Mutating a nanobody against a CARD domain-containing protein

Our target is a CARD domain-containing protein from Myripristis murdjan.

Target sequence: MPADERLRAVRTEFIERVSGPVLSSLLLQLRALNVINSREEETVKDVTPRPDKATKLIDMVINKGQEASSHMITILCELDEFLSAHLGLRDRR

Starting nanobody: EVQLVESGGGVVQPGGSLRLSCVASRINFRIRNMAWYRQTPGNQRDWLATIFRSGLIIYADSVKGRFTVSRDNAKNTVYLQMNSLRPEDTALYYCRDLTDDYWGQGTLVTVSS

Predicted starting complex, target first:
């Protein structure tokens, strides 16, 4: 399954469960990999409440396609082992 | 109770090198994602690099190719090797445990001409 389809499949659960600290770290690392640019980072950085921030980030990454989505899955697995396992993102299928 | 202690800062000439260390205590270091930051007076802390628990490393563009991060889980230590230092690298350097958001006290690096 392509990475963007994998993210799309877990979108609702990711938004509900991801913590603020994990979101901030994920945003930082996606910027560092140039998956998102500085303008895009700014559009997500100060969004409140937390579910809206999570929504903005995951939708932006999904819309960028498979490669961007693969980076997000990799980083999320590094940042939050429990959540990524719960979402089924640690399994390669 | 958790402590991150940076060391290795000092004064160096442009083009020189320094190796910073950050020793962690009272945490399970092996499972921690660690990062280096720096701060100049009057500015926010700038992220430099992250080393994940897996050994994956991501660098800021400003230091890529000049700085190298490594970790030694047996010594609960993360390192920052800084090469080709420039006056603009003068800053207070911090390590950070991204997993539980702990910071060290910082170590000062001065690059003077």
């Amino acid at each position: 399954m392509p990475a963007d389809e994998r993210l799309r499949a877990v979108r609702t659960e990711f938004i509900e469960r991801v913590s603020g600290p994990v979101l901030s770290s994920l945003l930082l690392q996606l910027r560092a990999l140039n998956v998102i640019n500085s303008r895009e980072e700014e559009t997500v950085k100060d969004v409140t409440p937390r579910p809206d921030k999570a929504t903005k980030l995951i939708d932006m990454v999904i819309n960028k396609g498979q490669e961007a989505s693969s980076h997000m899955i990799t980083i999320l697995c590094e940042l939050d082992e429990f959540l990524s396992a719960h979402l089924g993102l640690r399994d390669r299928r | 109770e958790v402590q991150l202690v940076e060391s290795g800062g000092g004064v160096v000439q442009p083009g020189g090198s320094l190796r910073l260390s950050c020793v962690a205590s009272r945490i399970n270091f092996r499972i921690r994602n660690m990062a280096w930051y720096r701060q100049t007076p009057g500015n926010q802390r700038d992220w430099l690099a992250t080393i994940f628990r897996s050994g994956l490393i991501i660098y800021a563009d400003s230091v890529k190719g000049r700085f190298t991060v490594s970790r030694d889980n047996a010594k609960n230590t993360v390192y920052l090797q800084m090469n080709s230092l420039r006056p603009e690298d003068t800053a207070l350097y911090y390590c950070r445990d991204l997993t539980d958001d702990y910071w060290g006290q910082g170590t000062l690096v001065t690059v003077s001409s």

Every structure and outcome here is a prediction, and nothing rests on a binding measurement.

We begin with I31T and R32S in the nanobody's CDR1. The starting design has no reliable placement on the target, so we cannot say what either old residue touches. Predicted affinity decreases, and the starting design remains our incumbent, the best so far. The variant cannot be placed either, which leaves the loss unexplained.

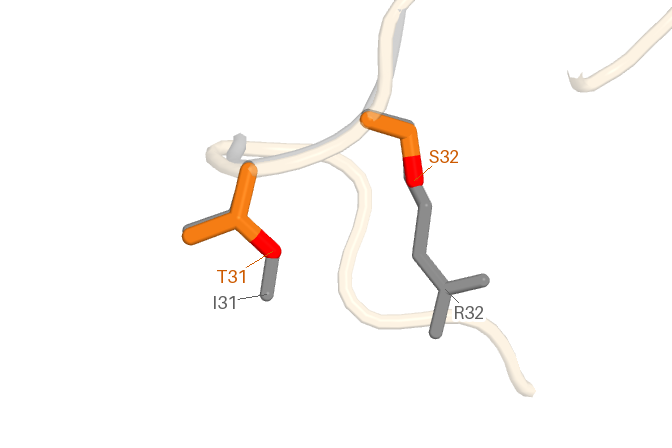
I31T and R32S, with old side chains gray and new ones orange; target residues, blue in these close-ups, are too distant to appear here. These views use one predicted model apiece and draw its polar contacts as dashes; the description keeps to bonds found in a majority of the models.

Next come L56I and Y59F in CDR2, again at positions with no known partners. This pair is inferior by the score. Its position on the target stays uncertain, so contacts offer no reason.

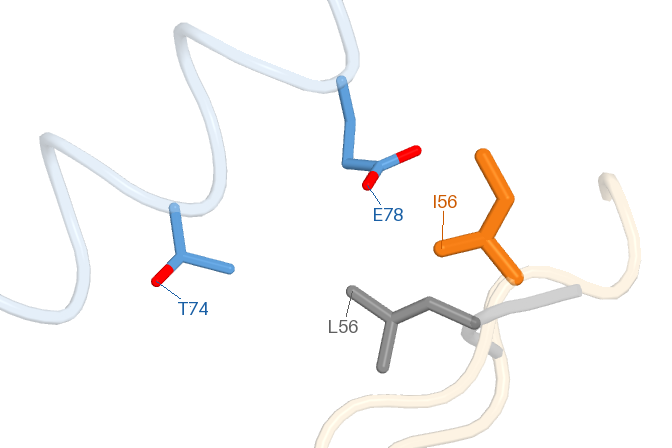
L56I, with target residues T74 and E78.

Now take R32S alone, removing a positive charge whose surroundings we do not know. Predicted affinity is essentially unchanged, the placement is still unclear, and we keep the incumbent. This suggests that the first variant's loss involves I31T, alone or in combination.

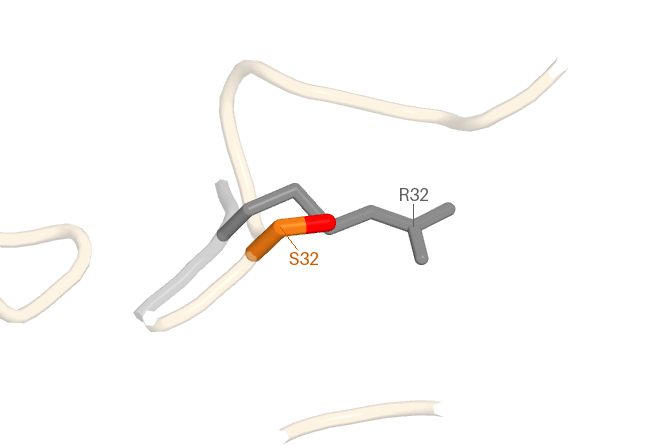
R32S, with no target residue near enough to draw.

N33I and F52T alter CDR1 and CDR2 together, where we likewise have no dependable contacts. The variant comes out behind in the prediction. It finds no definite position, and we cannot divide the blame.

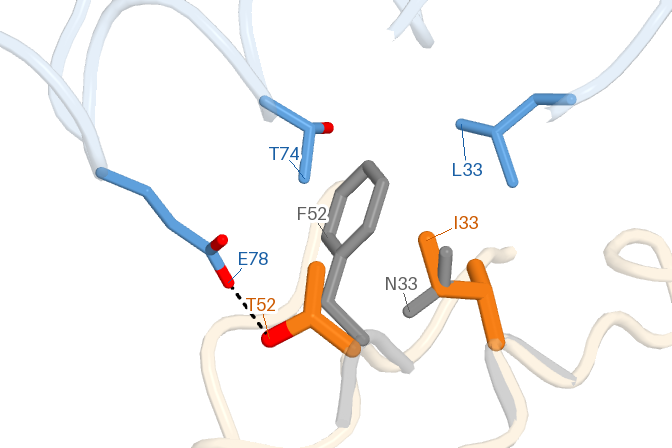
N33I and F52T, with target residues L33, T74 and E78.

Consider N33P, which replaces that same asparagine, still without an assigned partner, by proline. Predicted affinity increases greatly, and this becomes the incumbent. We now have a credible complex, with the proline ring resting against L79 on a target helix. Proline restricts the backbone, so it may hold CDR1 in a useful shape while offering the leucine a compact nonpolar surface.

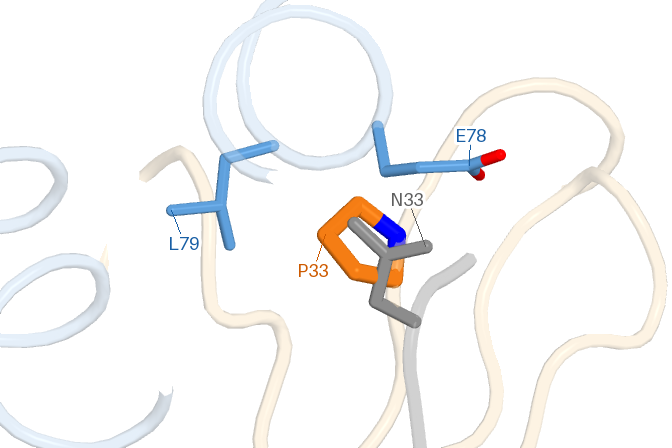
N33P, with target residues E78 and L79.

On that background we try L56Y, at a CDR2 leucine with no lasting target contact. By the score, it is inferior. The tyrosine only grazes the target's L33, so the larger ring apparently gains little, though that hardly explains a loss.

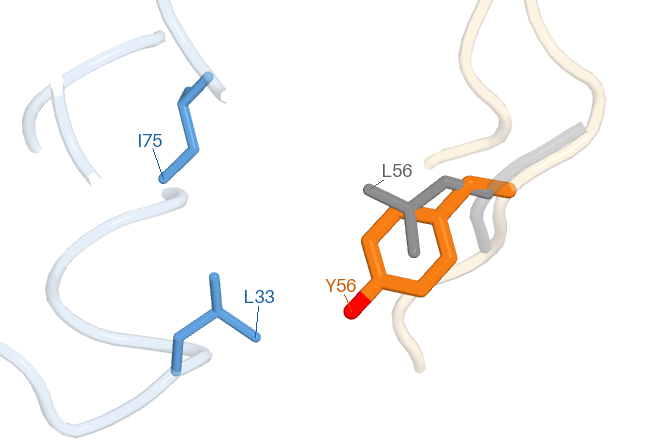
L56Y, with target residues L33 and I75.

P33F and T99V change two partners of the target's L79: the proline lying against it, and a CDR3 threonine hydrogen-bonded to its backbone. The prediction puts this variant far behind. The complex is no longer well defined. Phenylalanine lacks proline's backbone constraint and valine lacks threonine's hydroxyl, so either could be responsible.

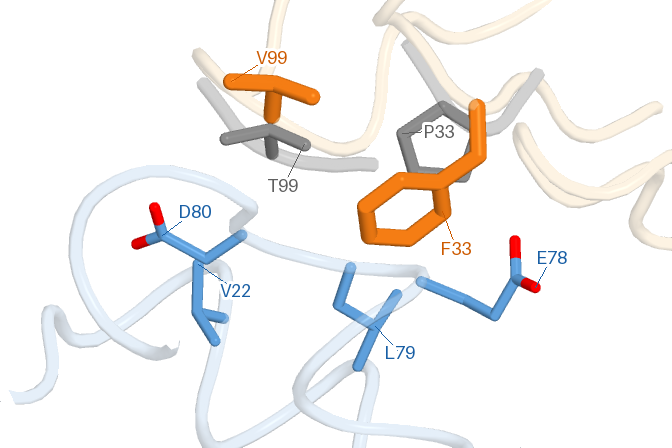
P33F and T99V laid onto the earlier pose, with target residues V22, E78, L79 and D80.

Within CDR3, we turn to L98T and D101Y. The binder's L98 touches target L79 and makes a backbone hydrogen bond with target S25, while D101 sits against target P21. Predicted affinity decreases. T98 bonds to S25 and meets the target's L28, but Y101 merely brushes its S24 and L27. Elsewhere, the binder's F52 loses target I75, and T99 loses its bond to L79. The new contacts probably fail to repay those losses.

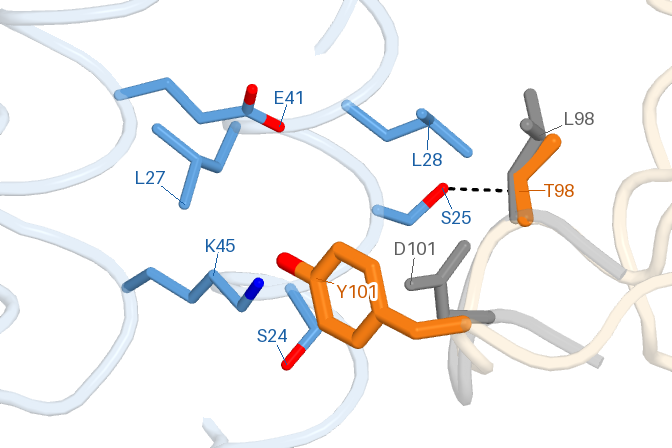
L98T and D101Y, with target residues including S24, S25, L27 and L28.

What about P33R, putting arginine where proline meets the target's L79? It is far inferior by the score, and the nanobody can no longer be placed with confidence. This single mutation isolates the proline's value. A long, flexible, charged side chain is presumably a poor substitute beside leucine.

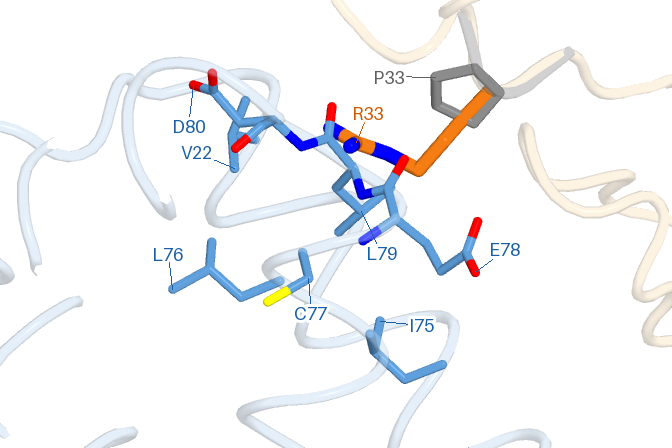
P33R laid onto the earlier pose, with target residues including I75, E78 and L79.

The next variant combines F52V with L98V. The CDR2 phenylalanine spans the target's Q29, I75, E78 and L79, and the leucine engages its S25 and L79. This pair comes out behind in the prediction. The nanobody adopts a different pose, with both valines on target L33 and a backbone hydrogen bond between V98 and target N34. The shorter side chains may be unable to fill the original site.

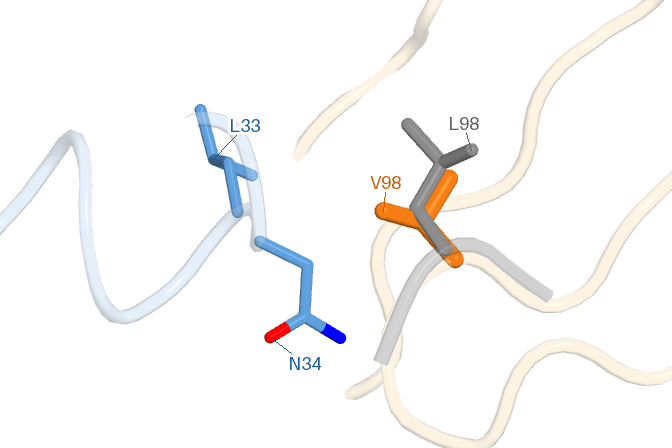
L98V, with target residues L33 and N34.

With L98A and D101E, we trim the leucine beside target S25 and L79 and lengthen the acid on target P21. Predicted affinity decreases sharply. No trustworthy arrangement remains to inspect. Lost packing at binder position 98 is a plausible cause, but so is a poor fit for glutamate.

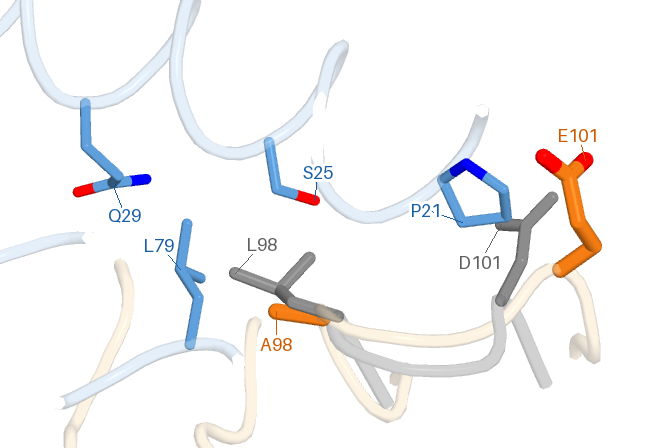
L98A and D101E laid onto the earlier pose, with target residues P21, S25, Q29 and L79.

Also in CDR3 are R96K and T99Y. The arginine has no consistent target partner, and the threonine bonds to the backbone of target L79. The variant comes out far ahead in the prediction, so both mutations join N33P in the incumbent. K96 has no regular partner either, while Y99 trades the hydrogen bond for packing against target V22 and D80. The ring's broader surface may explain the gain, although lysine could contribute through the loop's shape.

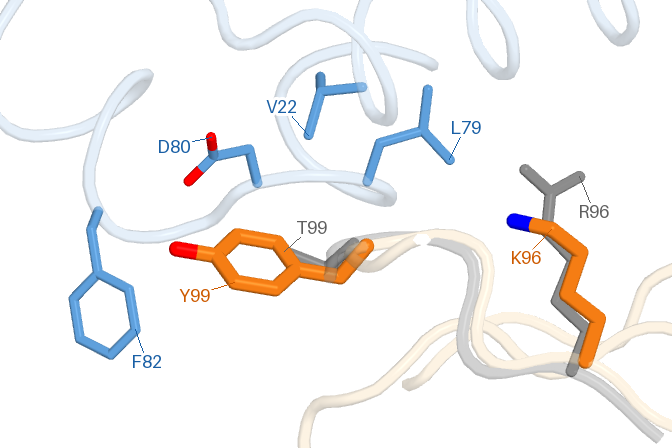
R96K and T99Y, with target residues V22, L79, D80 and F82.

From here we make S54I and Y99W. The CDR2 serine holds target E78 through backbone and side-chain hydrogen bonds, and the tyrosine covers target V22 and D80. By the score this is far inferior, and the binding pose becomes uncertain. Isoleucine cannot replace serine's hydroxyl, and tryptophan may be too bulky, but we cannot separate these effects.

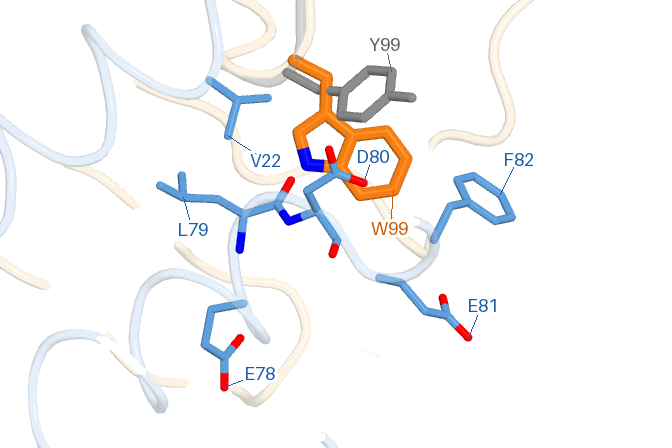
Y99W laid onto the earlier pose, with target residues including V22, L79 and D80.

L98M changes only the leucine next to target S25 and L79. Predicted affinity decreases. Methionine keeps the backbone bond to S25 but lies against the target's L28 and Q29, and the nanobody shifts. Its framework W47 moves from target L28 to L33, while its L56 and Y99 pick up target E78 and P21. Meanwhile, its I31 leaves target F82, and its R53 loses a salt bridge to target E81. Even a conservative mutation can apparently trade a good set of contacts for a poorer one.

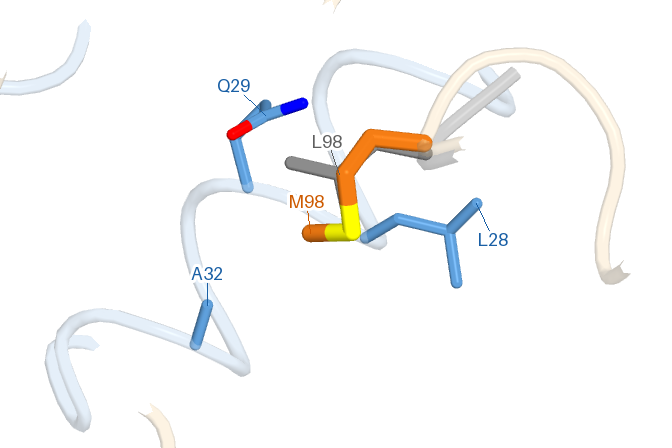
L98M, with target residues L28, Q29 and A32.

Now pair L98Q with Y99K, replacing that leucine and the tyrosine on target V22 and D80. The variant is superior by the score and becomes the incumbent. Q98 keeps the backbone bond to S25 without the L79 contact, and K99 lies against D80. In CDR2, I58 takes over packing on target Q29 from T50. Lysine's positive charge may suit the nearby aspartate, although no salt bridge is modelled and neither mutation is tested alone.

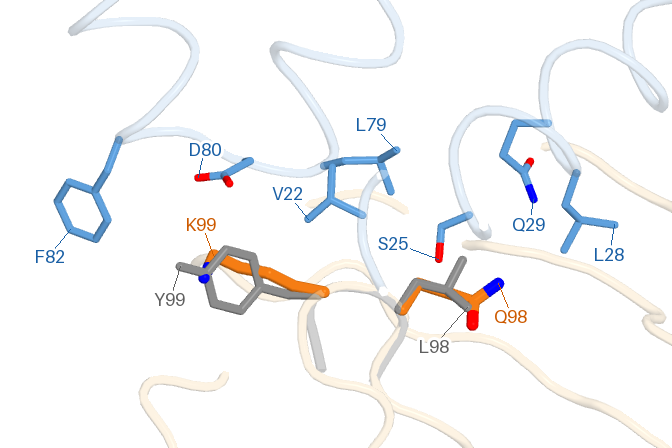
L98Q and Y99K, with target residues including S25, Q29, L79 and D80.

T50L and I58T alter those CDR2 residues. The threonine hydrogen-bonds to target Q29, and the isoleucine touches target Q29 and L33. We see a large decrease in predicted affinity. L50 touches Q29 without bonding, while T58 keeps both neighbors and supplies a hydrogen bond to Q29. The binder's Q98 gains bonding and packing with target S25, but its F52 loses target I75. It seems to matter which position offers the polar group, perhaps because the swap disturbs the phenylalanine's fit.

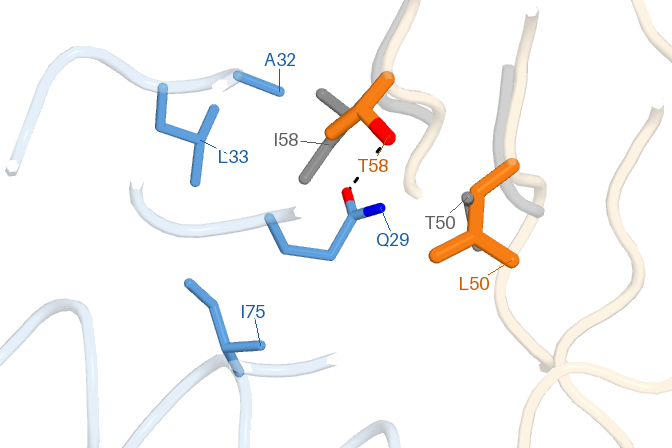
T50L and I58T, with target residues Q29, A32, L33 and I75.

The best design overall therefore carries N33P, R96K, L98Q and T99K, and it stands far ahead of the start in the prediction, with a confidently modelled interface.

Final nanobody: EVQLVESGGGVVQPGGSLRLSCVASRINFRIRPMAWYRQTPGNQRDWLATIFRSGLIIYADSVKGRFTVSRDNAKNTVYLQMNSLRPEDTALYYCKDQKDDYWGQGTLVTVSS

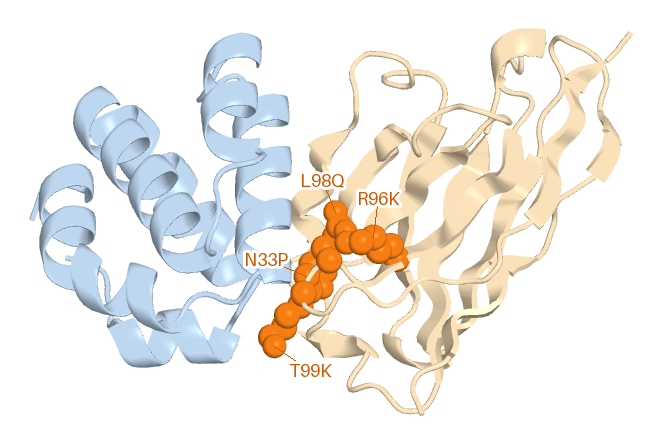
The final complex, with the target pale blue, the binder pale orange and side chains that differ from the start as orange spheres.

So what does this target want? The predictions favor a nonpolar center, with proline at binder position 33 against target L79 and phenylalanine at 52 across target Q29, I75, E78 and L79. Around it, the binder's hydrophobic I31 meets target F82, W47 meets target L28 and A32, and I58 meets target Q29 and L33.

They also favor keeping the polar partners in CDR2: small hydroxyl side chains at 50 and 54 for target Q29 and E78, and arginine at 53 for target E81, despite the like charge of target R90 nearby. In CDR3, the preferred combination has lysine at 96, glutamine at 98 by target S25, lysine at 99 by target D80 and aspartate at 101 by target P21. Proline has the most direct support, while most other preferences rest on paired mutations or modelled contacts alone.

The predictions argue against arginine at binder position 33, tyrosine at 56 and methionine at 98. Less directly, they discourage other bulky residues at 33, shrinking F52, enlarging D101, and replacing the hydroxyls at 50 and 54 with nonpolar groups. Above all, they disfavor adding contacts at the expense of those that hold the pose together.